# Reading the interface between a minibinder and a DUF393 domain-containing protein

An isoleucine flanked by a serine and a glutamate places a hydrophobic side chain directly beside a negative charge on the surface of the target, a DUF393 domain-containing protein from Actinomycetes. An 88-residue minibinder is modelled against this spot and the surface around it. All structures and outcomes here are model predictions, and experiments might show different effects on binding.

Target sequence: MSNLIPFNGKTVVLVDGECNFCRRAVAWLRPRISAEIYFYAYQTADLVTHGISIEECEKSVQLIKGSYRSSGARAIADLLTLAGGAYRGVALTVRTLGKVSDFGYDWIARNRGSELVTKISQFLPEDPDPLD

Starting binder sequence: LLLLLFHAFKNMNFTKETFEDFVNLSPEEQIEVYEEHKEPYQQYSGAYQIYRAFKKYGTEEQIEAAREWYRYYRDYYLEYERYYRRNQ

Predicted starting complex, target first:
């Protein structure tokens, strides 16, 4: 019997369960999204059934809803759209900036342990168990 | 064998009681829990869940040991996945 969490048609966001910045970002995002959404550590999720590799998850956040999939900056924009209000404008800006947003996201993702990213993370809430 | 079945039911819902049961297993029995499943990805996921339990309930020494086991299974699966992808 599989020890992996199935998606079961849910809207799923895969994050690194060992990334402090990622966990704090989820703690910030989750209360702002009223839609039913599940934040799983990719280490616990049934990636193979959905054709998702660990390498993809290590590089960037993944959002899955049925056949729809987004990653990195685009996934962040999708989440901000779900948060609503002024965040829809931020999401539009992120999408409009395209490659610039991708570079920004990729830099943060590669530098999660850096002094700068650690400082930025301090503006985010600390939650010891923000993931589902 | 009985302990393995007990831990299979508890792997996705680690509690303090289950953690204490695990740490009281012999080293050989602990390896059987880590390798309950044959697929490398399932072993990696199981090792992650055990590591989470250790972070929640364990001492610093226990946490460090569990981290090394988690790293072992993660590295094993990453090499397996890279090999599999190269041969597609």
């Amino acid at each position: 019997m599989s020890n992996l969490i199935p998606f079961n048609g849910k809207t799923v966001v895969l994050v690194d369960g060992e990334c402090n910045f990622c966990r704090r970002a989820v703690a910030w995002l989750r209360p702002r999204i009223s839609a039913e959404i599940y934040f799983y550590a990719y280490q616990t999720a049934d990636l193979v059934t959905h054709g998702i590799s660990i390498e993809e998850c290590e590089k960037s956040v993944q959002l899955i809803k049925g056949s729809y999939r987004s990653s990195g900056a685009r996934a962040i924009a999708d989440l901000l759209t779900l948060a609503g209000g002024a965040y829809r404008g931020v999401a539009l800006t992120v999408r409009t900036l395209g490659k610039v947003s991708d570079f920004g996201y990729d830099w943060i993702a590669r530098n999660r342990g850096s002094e700068l990213v650690t400082k930025i993370s301090q503006f985010l809430p600390e939650d010891p168990d923000p993931l589902d | 064998l009985l302990l393995l079945l007990f831990h299979a039911f508890k792997n996705m819902n680690f509690t303090k009681e289950t953690f204490e049961d695990f740490v009281n297993l012999s080293p050989e029995e602990q390896i059987e829990v880590y390798e309950e499943h044959k697929e490398p990805y399932q072993q990696y996921s199981g090792a992650y869940q055990i590591y989470r339990a250790f972070k929640k309930y364990g001492t610093e020494e226990q946490i460090e040991a569990a981290r090394e086991w988690y790293r072992y299974y993660r590295d094993y699966y990453l090499e397996y996945e890279r090999y599999y992808r190269r041969n597609q």

Each mutant is compared with the template, meaning the best design so far. Target residues are always labelled as such, and all other positions belong to the binder.

## 1. E to W at position 81

Q: E81, in binder helix 5, rests against target S53 and hydrogen-bonds to the backbone of target I54, close to the like charge of target E55. What does tryptophan do here?

A: It brings a large predicted loss, and the binder can no longer be placed reliably. Losing the hydrogen bond and adding a bulky ring probably outweigh any relief from charge repulsion.

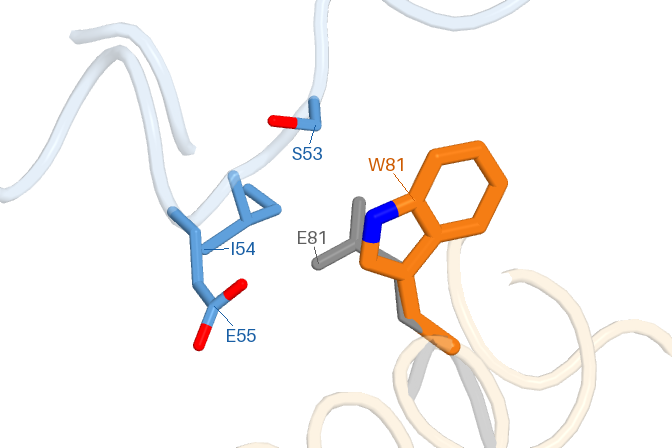
E to W at position 81 is overlaid on the template pose, with the old side chain gray, the new one orange and target S53, I54 and E55 blue. Only one of the repeated predictions is pictured each time, with dashes for its possible hydrogen bonds; only those that persist from model to model count as bonds in the text.

## 2. E to R at position 81

Q: Suppose the same glutamate, with its contacts to target S53 and I54, becomes arginine. What follows from reversing the charge beside target E55?

A: The predicted loss is large, with no dependable binding pose. Arginine could attract target E55, but its side chain cannot accept a hydrogen bond from a backbone NH, which may be the more important job.

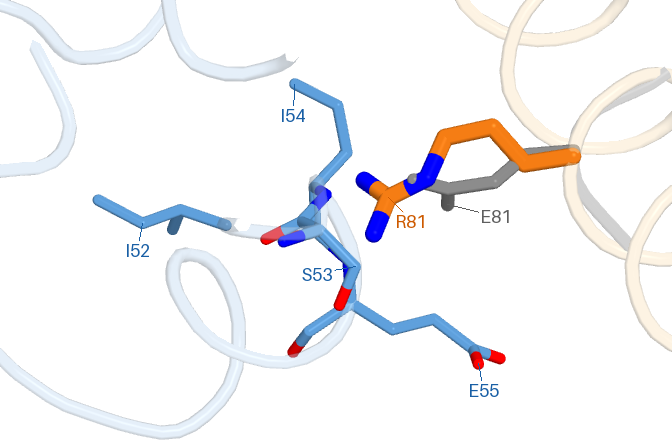
E to R at position 81 is laid onto the template pose beside target I52, S53, I54 and E55.

## 3. Y to K at position 48

Q: Y48, in helix 4, lies against target G17, E18, A41, Q43 and T44. How does lysine compare?

A: This mutant shows a predicted loss, and its placement is uncertain. Although lysine complements the charge of target E18, a thin, flexible chain probably cannot cover the surface that the ring does.

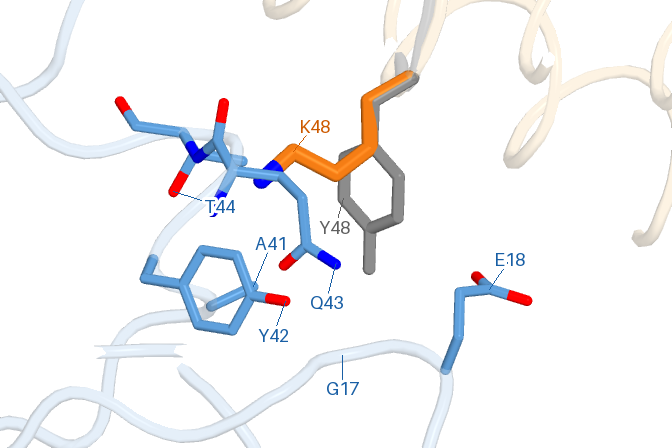
Y to K at position 48 appears on the template pose among target G17, E18, A41, Q43 and T44.

## 4. Y to H at position 77 and L to P at position 78

Q: Y77 and L78, neighbors in helix 5, both press on target I54. What happens with histidine and proline in their places?

A: A large predicted loss follows, leaving no trustworthy pose. Proline tends to disrupt helices and histidine offers less hydrophobic surface than tyrosine, so either substitution or both could be responsible.

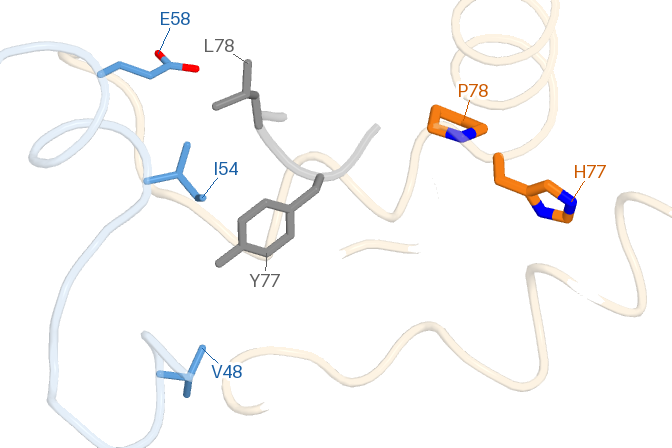
Y to H at position 77 and L to P at position 78 are overlaid on the template pose near target V48, I54 and E58.

## 5. R to S at position 82

Q: R82, in helix 5, forms a salt bridge with target E55. What is the effect of serine?

A: The result is a large predicted loss and an unresolved binding position. Serine has neither the reach nor the charge for that bridge, and its lower preference for helices may add to the cost.

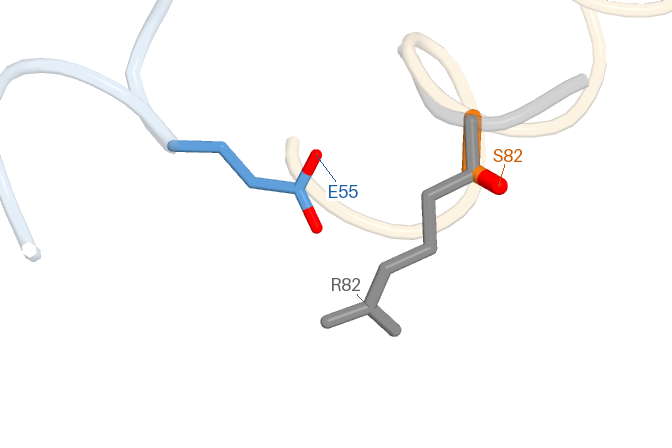
R to S at position 82 is shown on the template pose with target E55.

## 6. Q to S at position 42 and S to E at position 45

Q: In helix 4, Q42 touches target L4 and hydrogen-bonds through its own backbone to target N3, while S45 bonds to the backbone of target Q43. How do serine and glutamate fare?

A: Together they give a large predicted loss, without a reliable pose. Serine may give up packing at position 42, and glutamate may be too long for position 45, but the two effects cannot be separated.

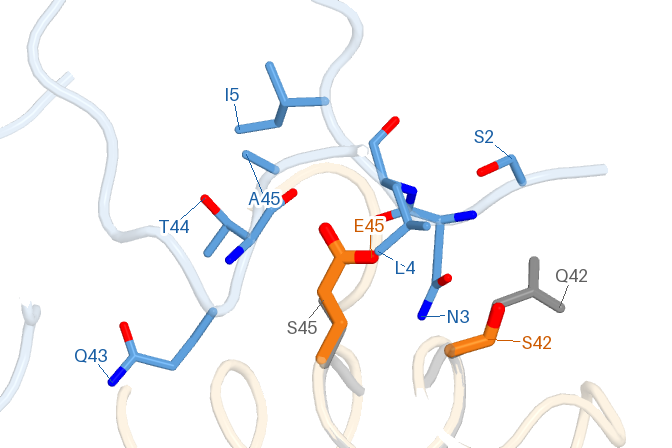
Q to S at position 42 and S to E at position 45 are laid onto the template pose near target N3, L4, Q43 and T44.

## 7. Y to F at position 70

Q: Y70, in helix 5, only grazes target E18 and Q43. What comes of removing its hydroxyl?

A: There is a large predicted loss, and no clear pose emerges. Such faint contacts do not explain the size of the effect, though the hydroxyl may support a polar interaction with those target residues.

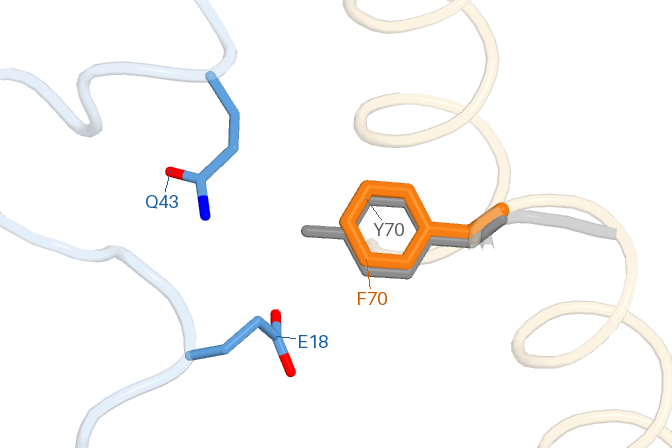
Y to F at position 70 is overlaid on the template pose beside target E18 and Q43.

## 8. L to R at position 78

Q: L78 makes a hydrophobic contact with target I54. How does arginine compare?

A: It yields a predicted gain, and this mutant becomes the template. R78 forms a salt bridge with target E58, suggesting that a long, positive side chain can use an acidic partner that leucine cannot.

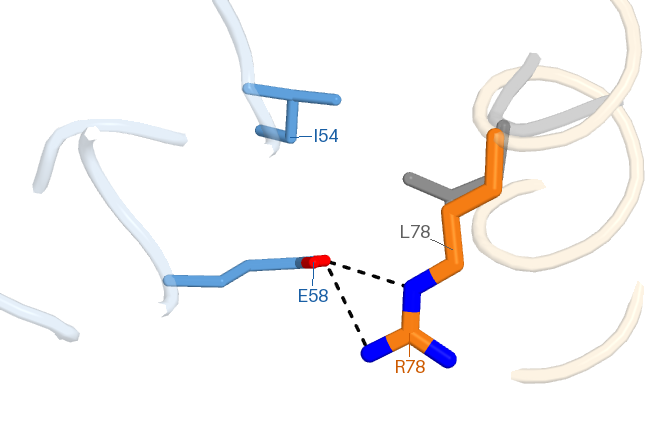
L to R at position 78 is shown with target I54 and E58.

## 9. R to Y at position 78

Q: R78 now pairs with target E58. What if it becomes tyrosine?

A: The predicted loss is large, and the binder's placement becomes doubtful. Tyrosine is big but uncharged, so size alone seems insufficient here. The template keeps R78.

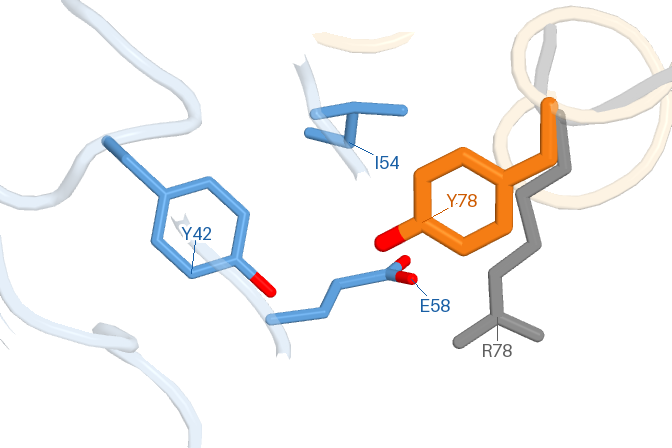
R to Y at position 78 appears on the template pose near target Y42, I54 and E58.

## 10. Q to Y at position 42 and R to Y at position 78

Q: Q42 contacts target N3 and L4, and R78 bridges to target E58. What does tyrosine at both positions do?

A: The pair produces a large predicted loss, with no dependable pose. Y78 alone is already costly in mutant 9, so this result says little about binder Y42 except that it offers no rescue.

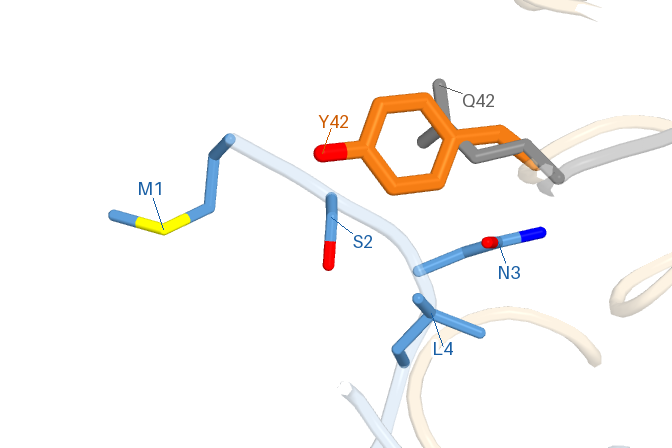
Q to Y at position 42 is shown with target M1, S2, N3 and L4.

## 11. Y to I at position 41

Q: Y41, in helix 4, sits against target L4 and L47 and hydrogen-bonds to the backbone of target Y42 and A45. How does isoleucine fare?

A: A predicted gain carries I41 into the template. It gives up the hydrogen bonds and nestles against target L4, L47 and V48, an aliphatic patch that may suit a compact, branched side chain. Elsewhere, R78 gains contact with target I54 and R82 regains its bridge to target E55, while Y70 loses contact with target E18. Some of the benefit may therefore come from the binder settling differently.

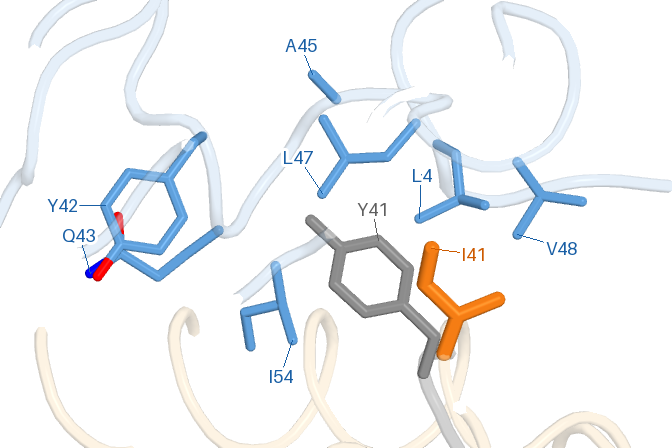
Y to I at position 41 is shown among target L4, Y42, A45, L47 and V48.

## 12. L to G at position 1 and G to A at position 46

Q: L1, at the binder's N-terminus, has no steady target contact, and G46, in helix 4, just brushes target N3. What happens when they become glycine and alanine?

A: The mutant shows a predicted gain, and both substitutions join the template. Neither position changes its contacts, but R52 gains a hydrogen bond to the backbone of target G17 and a salt bridge with target E18, while nearing the like charge of target R23. Alanine may steady helix 4, though neither substitution can be credited alone.

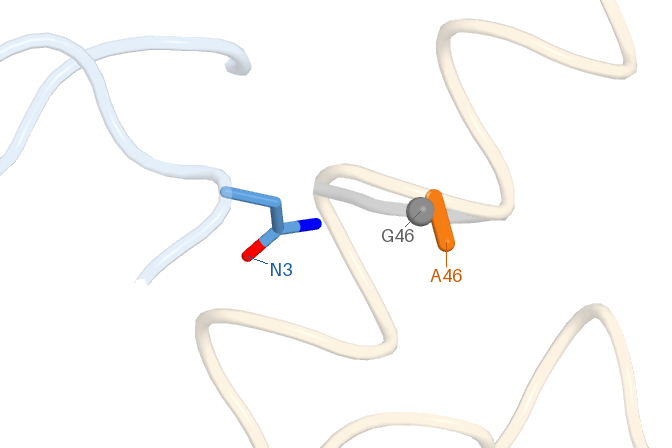
G to A at position 46 is shown beside target N3.

## 13. E to Y at position 81

Q: In this template, E81 touches target S53 and I54 and still bonds to the latter's backbone. What does tyrosine change?

A: It causes a large predicted loss. Y81 lies against target S53 and E55 without the backbone hydrogen bond, and I41 loses contact with target V48. With tryptophan, arginine and tyrosine all costly, the likely common cause is removal of the carboxylate that accepts this bond.

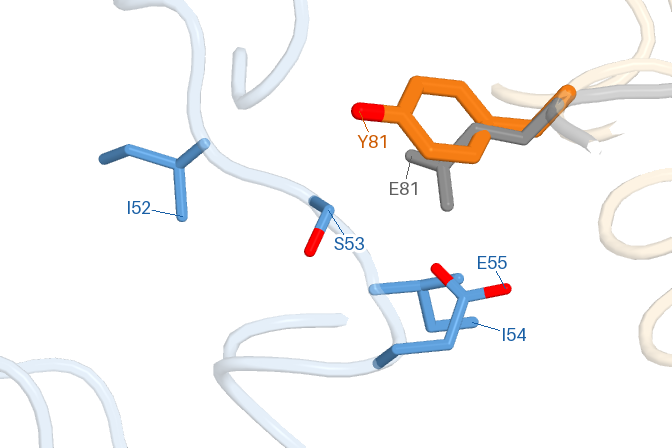
E to Y at position 81 is shown with target I52, S53, I54 and E55.

## 14. F to L at position 6

Q: F6, in helix 1, makes no lasting contact with the target. How does leucine compare?

A: Predicted binding is essentially unchanged, and the template keeps F6. L6 also stays off the interface, so one hydrophobic residue probably serves about as well as the other.

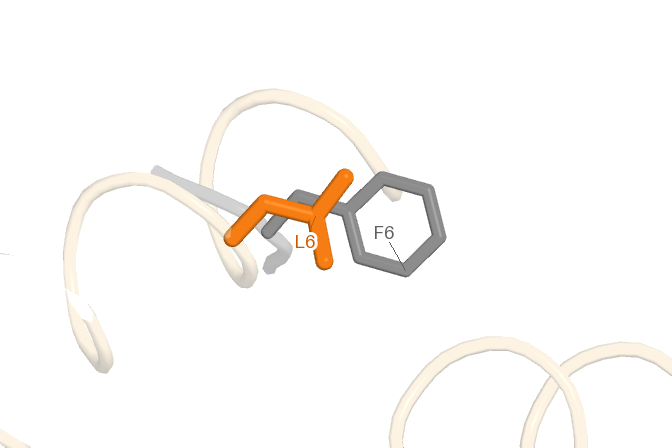
F to L at position 6 is shown with no target residue close enough to draw.

## 15. K to I at position 55

Q: K55, in helix 4, forms a salt bridge with target E18. What is the effect of isoleucine?

A: The prediction stays about level, and K55 is retained. I55 only skims target E18, and R52 loses its hydrogen bond to target G17. The lysine's bridge may be dispensable because R52 also pairs with target E18.

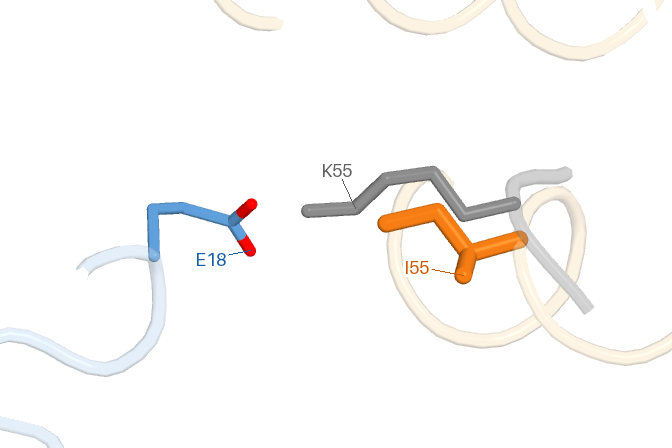
K to I at position 55 is shown beside target E18.

## 16. Q to Y at position 42

Q: Q42 rests on target N3 and L4, with its backbone hydrogen-bonded to target N3. What does tyrosine do as the only substitution?

A: A large predicted loss results. Binder Y42 contacts target S2 and L4, and the hydrogen bond disappears. H37 also loses contact with target N3, as does R78 with target I54. Because the lost bond involves the binder's backbone, the ring probably acts indirectly, by shifting the target's N-terminal segment relative to the binder.

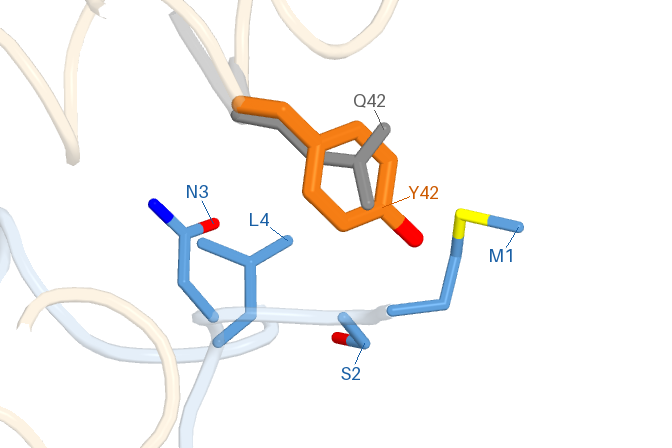
Q to Y at position 42 is shown alongside target M1, S2, N3 and L4.

## 17. H to L at position 37 and Y to N at position 48

Q: H37, in a loop, hydrogen-bonds to the backbone of target M1 and touches target S2 and N3. Y48 covers target G17, E18, A41, Q43 and T44. How do leucine and asparagine fare?

A: The predicted loss is large, and the complex has no reliable pose. Leucine's side chain cannot hydrogen-bond, and asparagine is much smaller than tyrosine. Mutant 3 also points to a need for the ring, but the share of each substitution here is unknown.

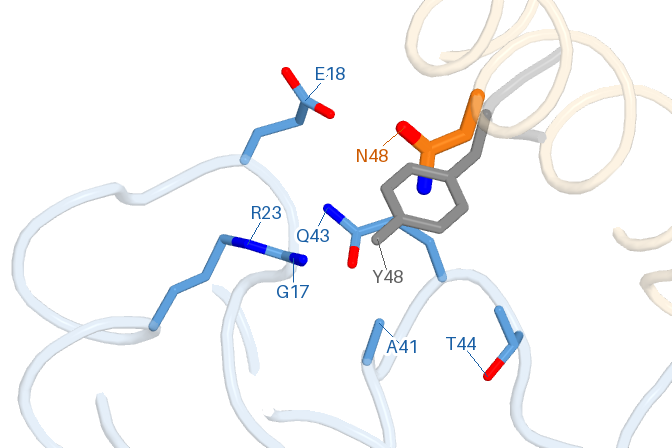
Y to N at position 48 is laid onto the template pose among target G17, E18, R23, A41, Q43 and T44.

## The resulting design

The best design overall is mutant 12, a large predicted gain over the start. It carries L to G at position 1, Y to I at position 41, G to A at position 46 and L to R at position 78.

Final binder sequence: GLLLLFHAFKNMNFTKETFEDFVNLSPEEQIEVYEEHKEPIQQYSAAYQIYRAFKKYGTEEQIEAAREWYRYYRDYYREYERYYRRNQ

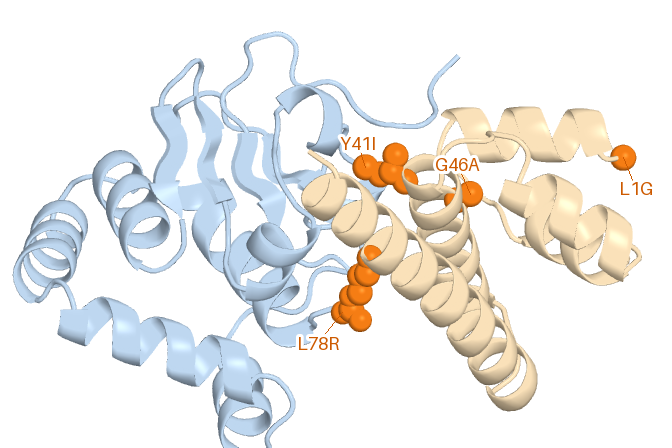
The whole final complex is shown with the target pale blue, the binder pale orange and the side chains that differ from the start as orange spheres.

## What this target wants from a binder

Along helix 4, the predictions favor a branched hydrophobic residue at position 41 against target L4, L47 and V48, and a broad tyrosine ring at position 48. Glutamine at position 42 fits the target's N-terminal segment. H37 and S45 hydrogen-bond to the target's backbone and A46 may steady the helix, although these positions are changed only in paired substitutions. Target E18 has two positive partners, R52 and K55, of which K55 appears replaceable.

Along helix 5, the predictions favor surrounding target I54 with both packing and polar contacts: Y77 against its side, glutamate at position 81 bonded to its backbone, and arginine at position 78 reaching on to target E58. They also favor tyrosine at position 70, which hydrogen-bonds to target Q43 in the final model. Arginine is preferred to serine at position 82, though its bridge to target E55 comes and goes and is absent from that model.

The predictions argue against aromatic replacements at positions 42, 78 and 81, against removing the ring at position 48 or the hydroxyl at position 70, and probably against proline within helix 5. They also caution against choosing a residue by nearby charge alone: on this acidic surface, a new positive side chain is favored at position 78, but disfavored where it replaces the broad packing of Y48 or the backbone hydrogen bond made by E81.